Q: How does a binder grip a site where small hydrophobic patches lie among glutamates, lysines and exposed backbone? The target is a HEAT repeat domain-containing protein from a marine sediment metagenome.

Target sequence: MAENKDVEGLIGVLIHNKNKHIVKRAIFALGEIKDKKAVEPLIEVGLKSGLITIRSAAIRALGDIGSNEAVKPLTMLMNDEKEKLNVREEISEVLGKIASEEVVTSLIAALG

Starting nanobody: EVQLVESGGGLVQAGGSLRLSCVASGITVKDHSLAWYRQPPGNERDWVATIWSKHLEYADSVKGRFTVSRDNAKNTLYLQMNSLEPEDTATYYCWDPNEDIWGQGTLVTVSS

Folding the sequences together gives this model.
């Protein structure tokens, strides 16, 4: 119960707080909580930030959450020649992480 | 160059209505998160409302009275303000959190 309010509060910080340091810390926290409610706001707001530090934080948080919903947006950004090379390389690592966790999750479900 | 230009402010009696406009250039309002903030006289800027993706978020103080909308053809964000109270007196700003760009503001004065 309290954790759901924490997630919603952190999402609110991500979408409308004007202090970028606070936004970055909220993104980090969302990645640690791993609630899939954060995936859409991370994609639609975090990945679209004009600040490389916020985009990088969002990429990492999406990798930590591990949702397949992030695969297509991350792939599009990875292939965008206008995006910084180090950010594109980071996306490649994150996509690998999402793929690996999906395989493990599917195996656990099949064994259960 | 990204620019946001607010208009539609003015003097209105308590209980009245106003519609604010924010015309964007250099960005497409459809593809960006956009927010309304307000700065009451002598105070800090306070968040009012945000549109991101297809989602609308409102500060508790304005819920049910204010409505945000977009007109993608005119590249314009609107804030419809109903049931205005003297406490709504402020300079209202349009903000693009992705680019961290603010408009110059439009003054709303609500008289009792």
């Amino acid at each position: 119960m309290a954790e759901n309010k924490d997630v919603e509060g952190l999402i609110g910080v991500l979408i409308h707080n004007k202090n970028k340091h606070i936004v970055k810390r909220a993104i980090f926290a969302l990645g640690e909580i791993k609630d899939k409610k954060a995936v859409e706001p991370l994609i639609e707001v975090g990945l679209k930030s004009g600040l490389i530090t916020i985009r990088s934080a969002a990429i990492r948080a999406l990798g930590d959450i591990g949702s397949n919903e992030a695969v297509k947006p991350l792939t599009m950004l990875m292939n965008d020649e206008k995006e910084k090379l180090n950010v594109r390389e980071e996306i490649s690592e994150v996509l690998g992480k999402i793929a690996s966790e999906e395989v493990v999750t599917s195996l656990i479900a099949a064994l259960g | 160059e990204v620019q946001l230009v607010e208009s539609g402010g003015g003097l209105v009696q308590a209980g009245g209505s106003l519609r604010l406009s924010c015309v964007a250039s250099g960005i497409t309002v459809k593809d960006h998160s956009l927010a309304w903030y307000r700065q009451p006289p002598g105070n800090e800027r306070d968040w009012v409302a945000t549109i991101w993706s297809k989602h609308l978020e409102y500060a508790d103080s304005v819920k049910g009275r204010f409505t945000v909308s977009r007109d993608n053809a005119k590249n314009t964000l609107y804030l419809q303000m109903n049931s205005l109270e003297p406490e709504d007196t402020a300079t209202y700003y349009c903000w693009d959190p992705n680019e961290d760009i603010w408009g110059q503001g439009t003054l709303v004065t609500v008289s009792s």

A: It has to cover the patches while satisfying the polar groups around them. At the start, binder W52 covers target I15, E40, P41, E44 and V45, while other aromatic side chains gather around target H16 and K18. Numbering is sequential along each chain, not by an antibody scheme. All structures and outcomes here are computed, not measured.

Q: What does the replacement P97A do in CDR3?

A: The proline's backbone hydrogen-bonds to target K20. With alanine, the design is expected to be a stronger binder and becomes the baseline for the next round. That bond stays, and binder S33 gains one to the backbone of target I15. Removing the ring may let the loop settle.

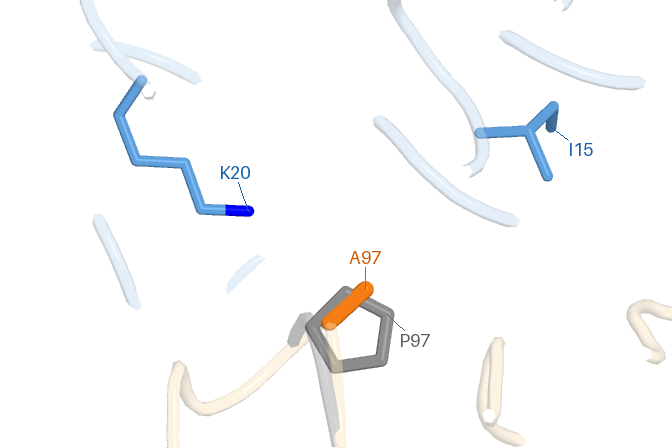
P97A near target I15 and K20, with the old side chain gray, the new one orange and target residues blue. Dashes in these pictures mark polar contacts in a single prediction; some don't hold up in repeat predictions, and the text doesn't count them.

Q: And D100W, in the same loop?

A: The aspartate rests against target K20. A stronger binder is expected, so W100 joins the baseline. The tryptophan lies against target K18, N19, K20, V23 and L51 and hydrogen-bonds to S49. Its broad ring probably buries nonpolar surface, including lysine stems, beyond aspartate's reach, outweighing contacts lost by binder W52 and W95.

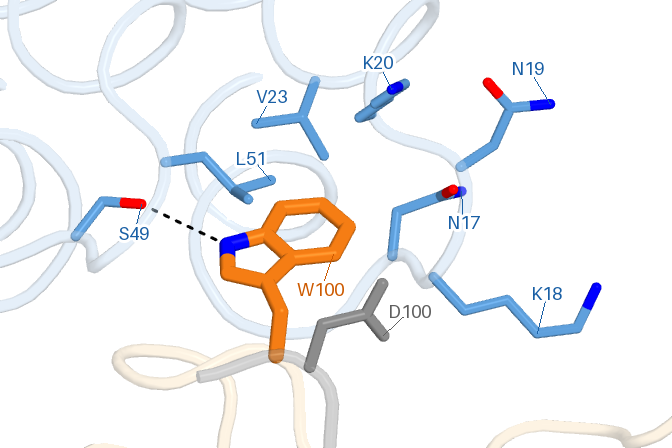
D100W with target K18, N19, K20, V23, S49 and L51.

Q: What about W100G?

A: This removes the ring spanning that patch. The variant is expected to be a far weaker binder, and W100 stays. Glycine makes no lasting contact, and binder Y37 lets go of target K18, which suggests the ring is an anchor.

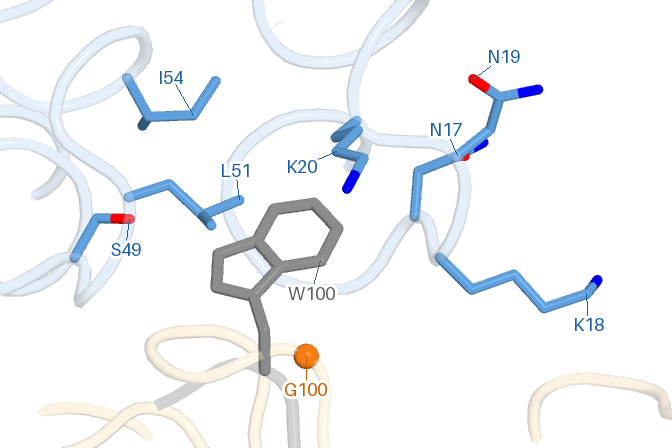
W100G with target K18, N19, K20, S49 and L51.

Q: How does S33E fare in CDR1?

A: The serine bonds to the backbone of target I15 and touches V45. Far weaker binding is expected, so serine remains. The variant cannot be placed reliably on the target; a long, charged side chain plausibly does not fit this close, largely nonpolar spot.

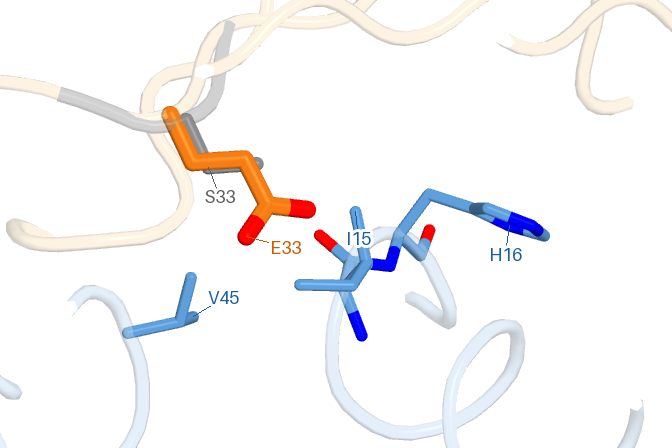
S33E laid onto the earlier design's pose, beside target I15, H16 and V45.

Q: And H55N, in CDR2?

A: The histidine hydrogen-bonds to target E40. Predicted binding is about the same, and the baseline stands. Asparagine has no steady partner, so that bond seems to contribute little.

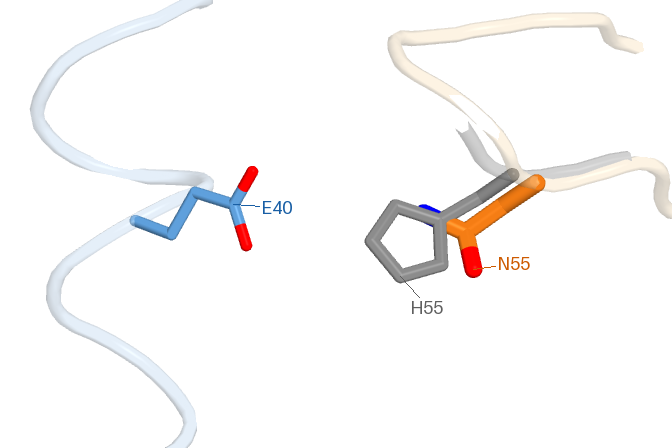
H55N beside target E40.

Q: What happens with A35D in CDR1?

A: The alanine only grazes target H16. This design is expected to be a much weaker binder and is set aside. No dependable bound arrangement emerges. Aspartate may force a charge into a tight space with little access to water.

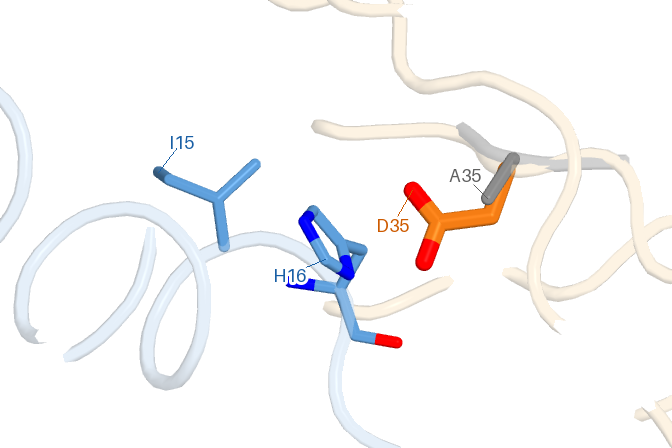
A35D laid onto the earlier design's pose, near target I15 and H16.

Q: And N98D, in CDR3?

A: In the baseline, the asparagine side chain bonds to the backbone of target E44, and its own backbone pairs with target G50. The prediction is a weaker binder, so the replacement is dropped. Of those bonds, only the G50 one survives, and contacts shift elsewhere. A likely cause is that charged aspartate cannot donate a hydrogen bond to a backbone carbonyl.

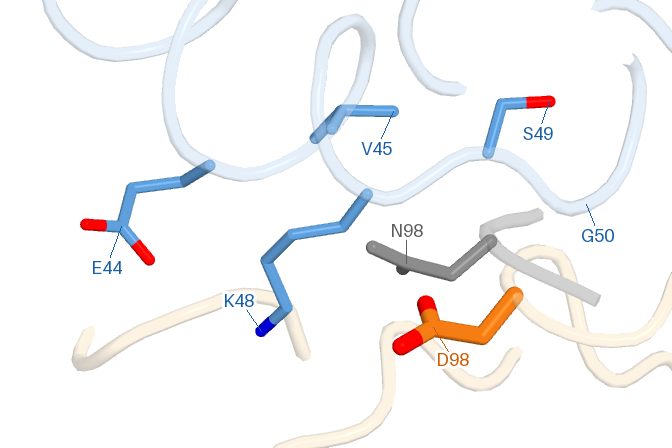
N98D with target E44, V45, K48 and G50.

Q: What does A97M do?

A: The alanine now brushes target I15 and V45. Methionine is expected to give a weaker binder and is not kept. It presses against both residues, but binder S33 and Y37 lose their bonds to the backbone of target I15 and K18, respectively. The added bulk may nudge these neighbors out of position.

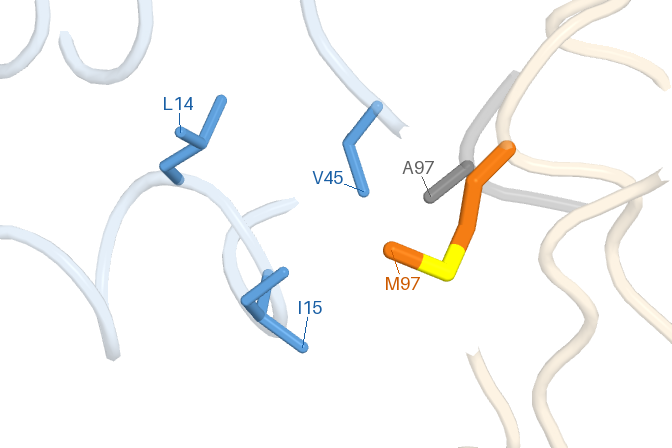
A97M near target L14, I15 and V45.

Q: How about S53Y, in CDR2?

A: The serine hydrogen-bonds to target E40. Expected binding is weaker, leaving the baseline unchanged. Tyrosine lies against target E40 and E44 without that bond, and its ring may crowd the carboxylates or screen them from water.

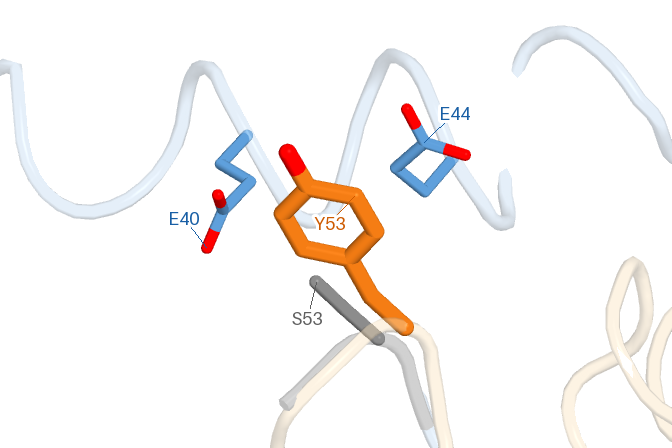
S53Y beside target E40 and E44.

Q: And K54D, next door?

A: The lysine has no lasting contact with the target. The variant is expected to bind about equally well, and K54 stays. Aspartate finds no partner either, so this position probably faces solvent.

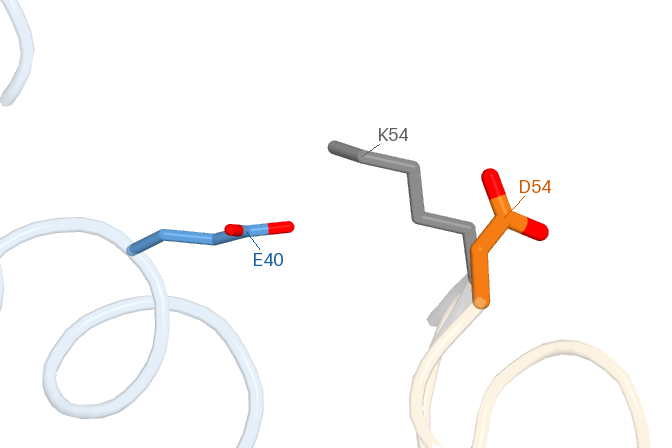
K54D with target E40.

Q: What about S53G?

A: This takes away the hydroxyl that bonds to target E40. Little change in binding is predicted, and serine is retained. Glycine makes no steady contact, and binder H55 also loses its E40 bond. Those bonds look dispensable, which points to bulk as the trouble with tyrosine.

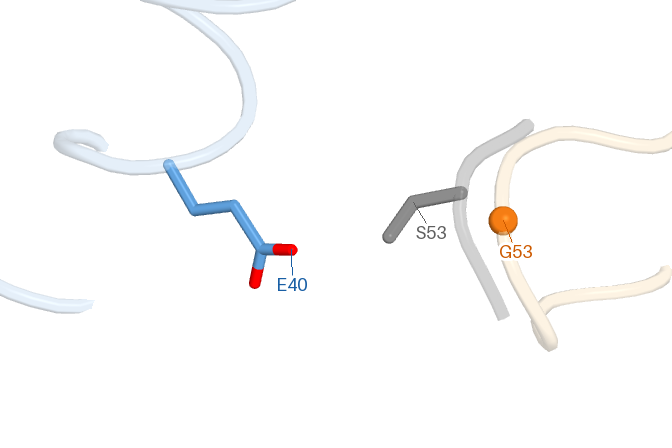
S53G beside target E40.

Q: How does T50Q fare, also in CDR2?

A: The threonine sits against target I15 and H16. A far weaker binder is expected, so T50 remains. Glutamine keeps both contacts and adds a bond to the I15 backbone, but binder S33 loses its own bond there, as does Y37 with target K18. The longer side chain may displace an existing network, though the contacts do not fully explain so large a drop.

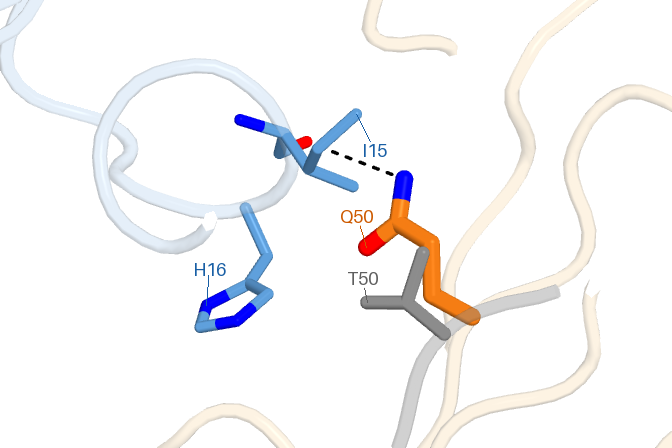
T50Q with target I15 and H16.

Q: And A97G?

A: This deletes the methyl group of the alanine that skims target I15 and V45. The design is expected to be a weaker binder, and alanine stays. Glycine only grazes V45, binder S33 loses its bond to target I15, and binder Y37 releases target K18. The loop may become too flexible, with alanine offering support without proline's constraint or methionine's bulk.

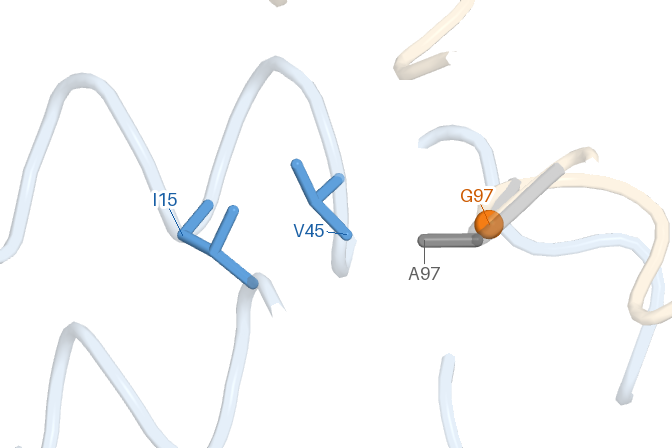
A97G near target I15 and V45.

Q: What does N98M do?

A: The asparagine bonds to the backbones of target E44 and G50. With methionine, a stronger binder is expected, and this becomes the baseline. The G50 pairing persists, while the side chain trades the E44 bond for contact with target V45 and K48. Nonpolar burial apparently more than repays that bond, something aspartate cannot offer.

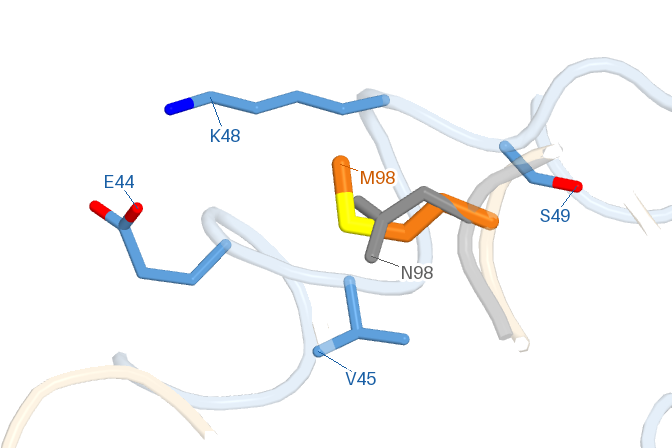
N98M with target E44, V45, K48 and S49.

Q: And S33N?

A: The serine still bonds to the backbone of target I15 and touches V45. Binding is expected to weaken, so serine is kept. Asparagine bonds to the backbone of target E44 instead, and binder M98 loses contact with V45, among other shifts. Together with S33E, this suggests there is room only for a small side chain.

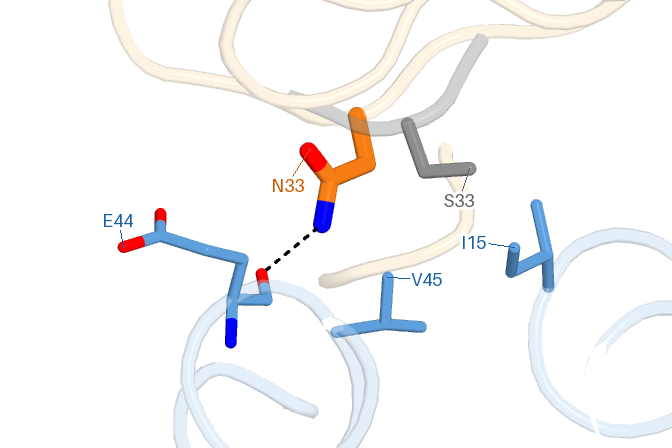
S33N near target I15, E44 and V45.

Q: What about H55R?

A: The histidine's contact is its hydrogen bond to target E40. The variant is expected to be a stronger binder and becomes the baseline. Arginine forms a salt bridge with target E8, bonds to its backbone and lies along I11 and I15. Elsewhere, binder E57 gains a bond to target H16, W52 and W100 extend their contacts, and S53 releases target E40. Arginine's length and charge probably engage a patch that histidine and asparagine cannot reach.

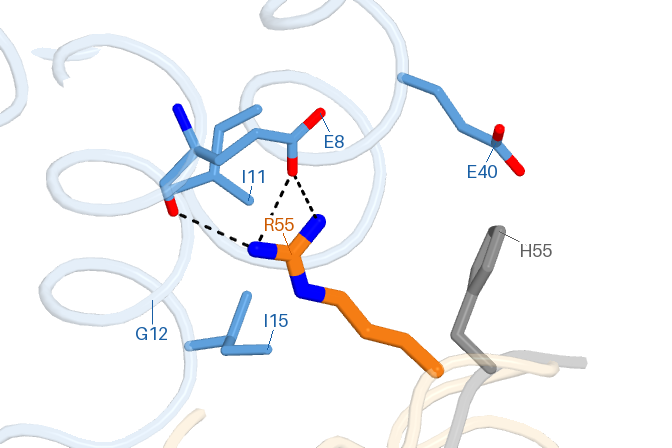
H55R with target E8, I11, I15 and E40.

Q: Which design is best overall?

A: The one carrying H55R/P97A/N98M/D100W. It is expected to be a far stronger binder than the start, and its interface is predicted with confidence.

Final sequence: EVQLVESGGGLVQAGGSLRLSCVASGITVKDHSLAWYRQPPGNERDWVATIWSKRLEYADSVKGRFTVSRDNAKNTLYLQMNSLEPEDTATYYCWDAMEWIWGQGTLVTVSS

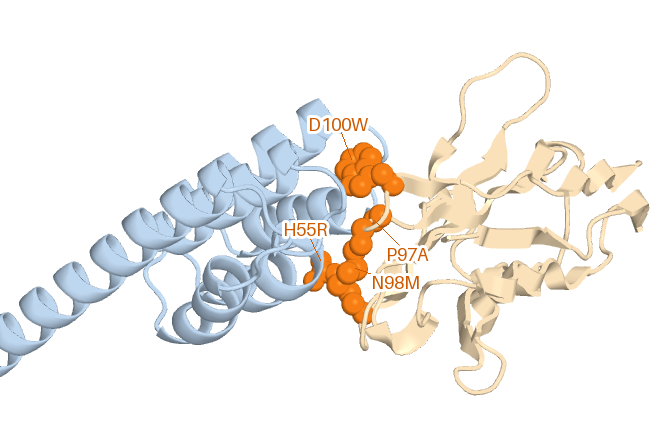
The whole final complex, with the target pale blue, the binder pale orange and side chains that differ from the start as orange spheres.

Q: So what does this target want from a binder?

A: The predictions favor large side chains where there is nonpolar surface to reach. Binder W100 covers target K18 to K20, V23, L51 and I54. M98 lies on target V45 and K48 while its backbone pairs with G50, and R55 crosses target I11 and I15 to meet E8. Binder Y37, W47, W52, W95 and W102 supply further aromatic contact, although no round tests them.

Near target I15, H16 and V45, the predictions favor small binder residues: serine at 33, threonine at 50, and alanine at 35 and 97. They disfavor added bulk there or at 53, acids at 33, 35 and 98, and glycine at 97 or 100. Hydrogen bonds to target E40 and the charge at binder position 54 seem to matter little. An added contact appears to be a poor trade when it costs the bonds from binder S33 and Y37 to the target's backbone.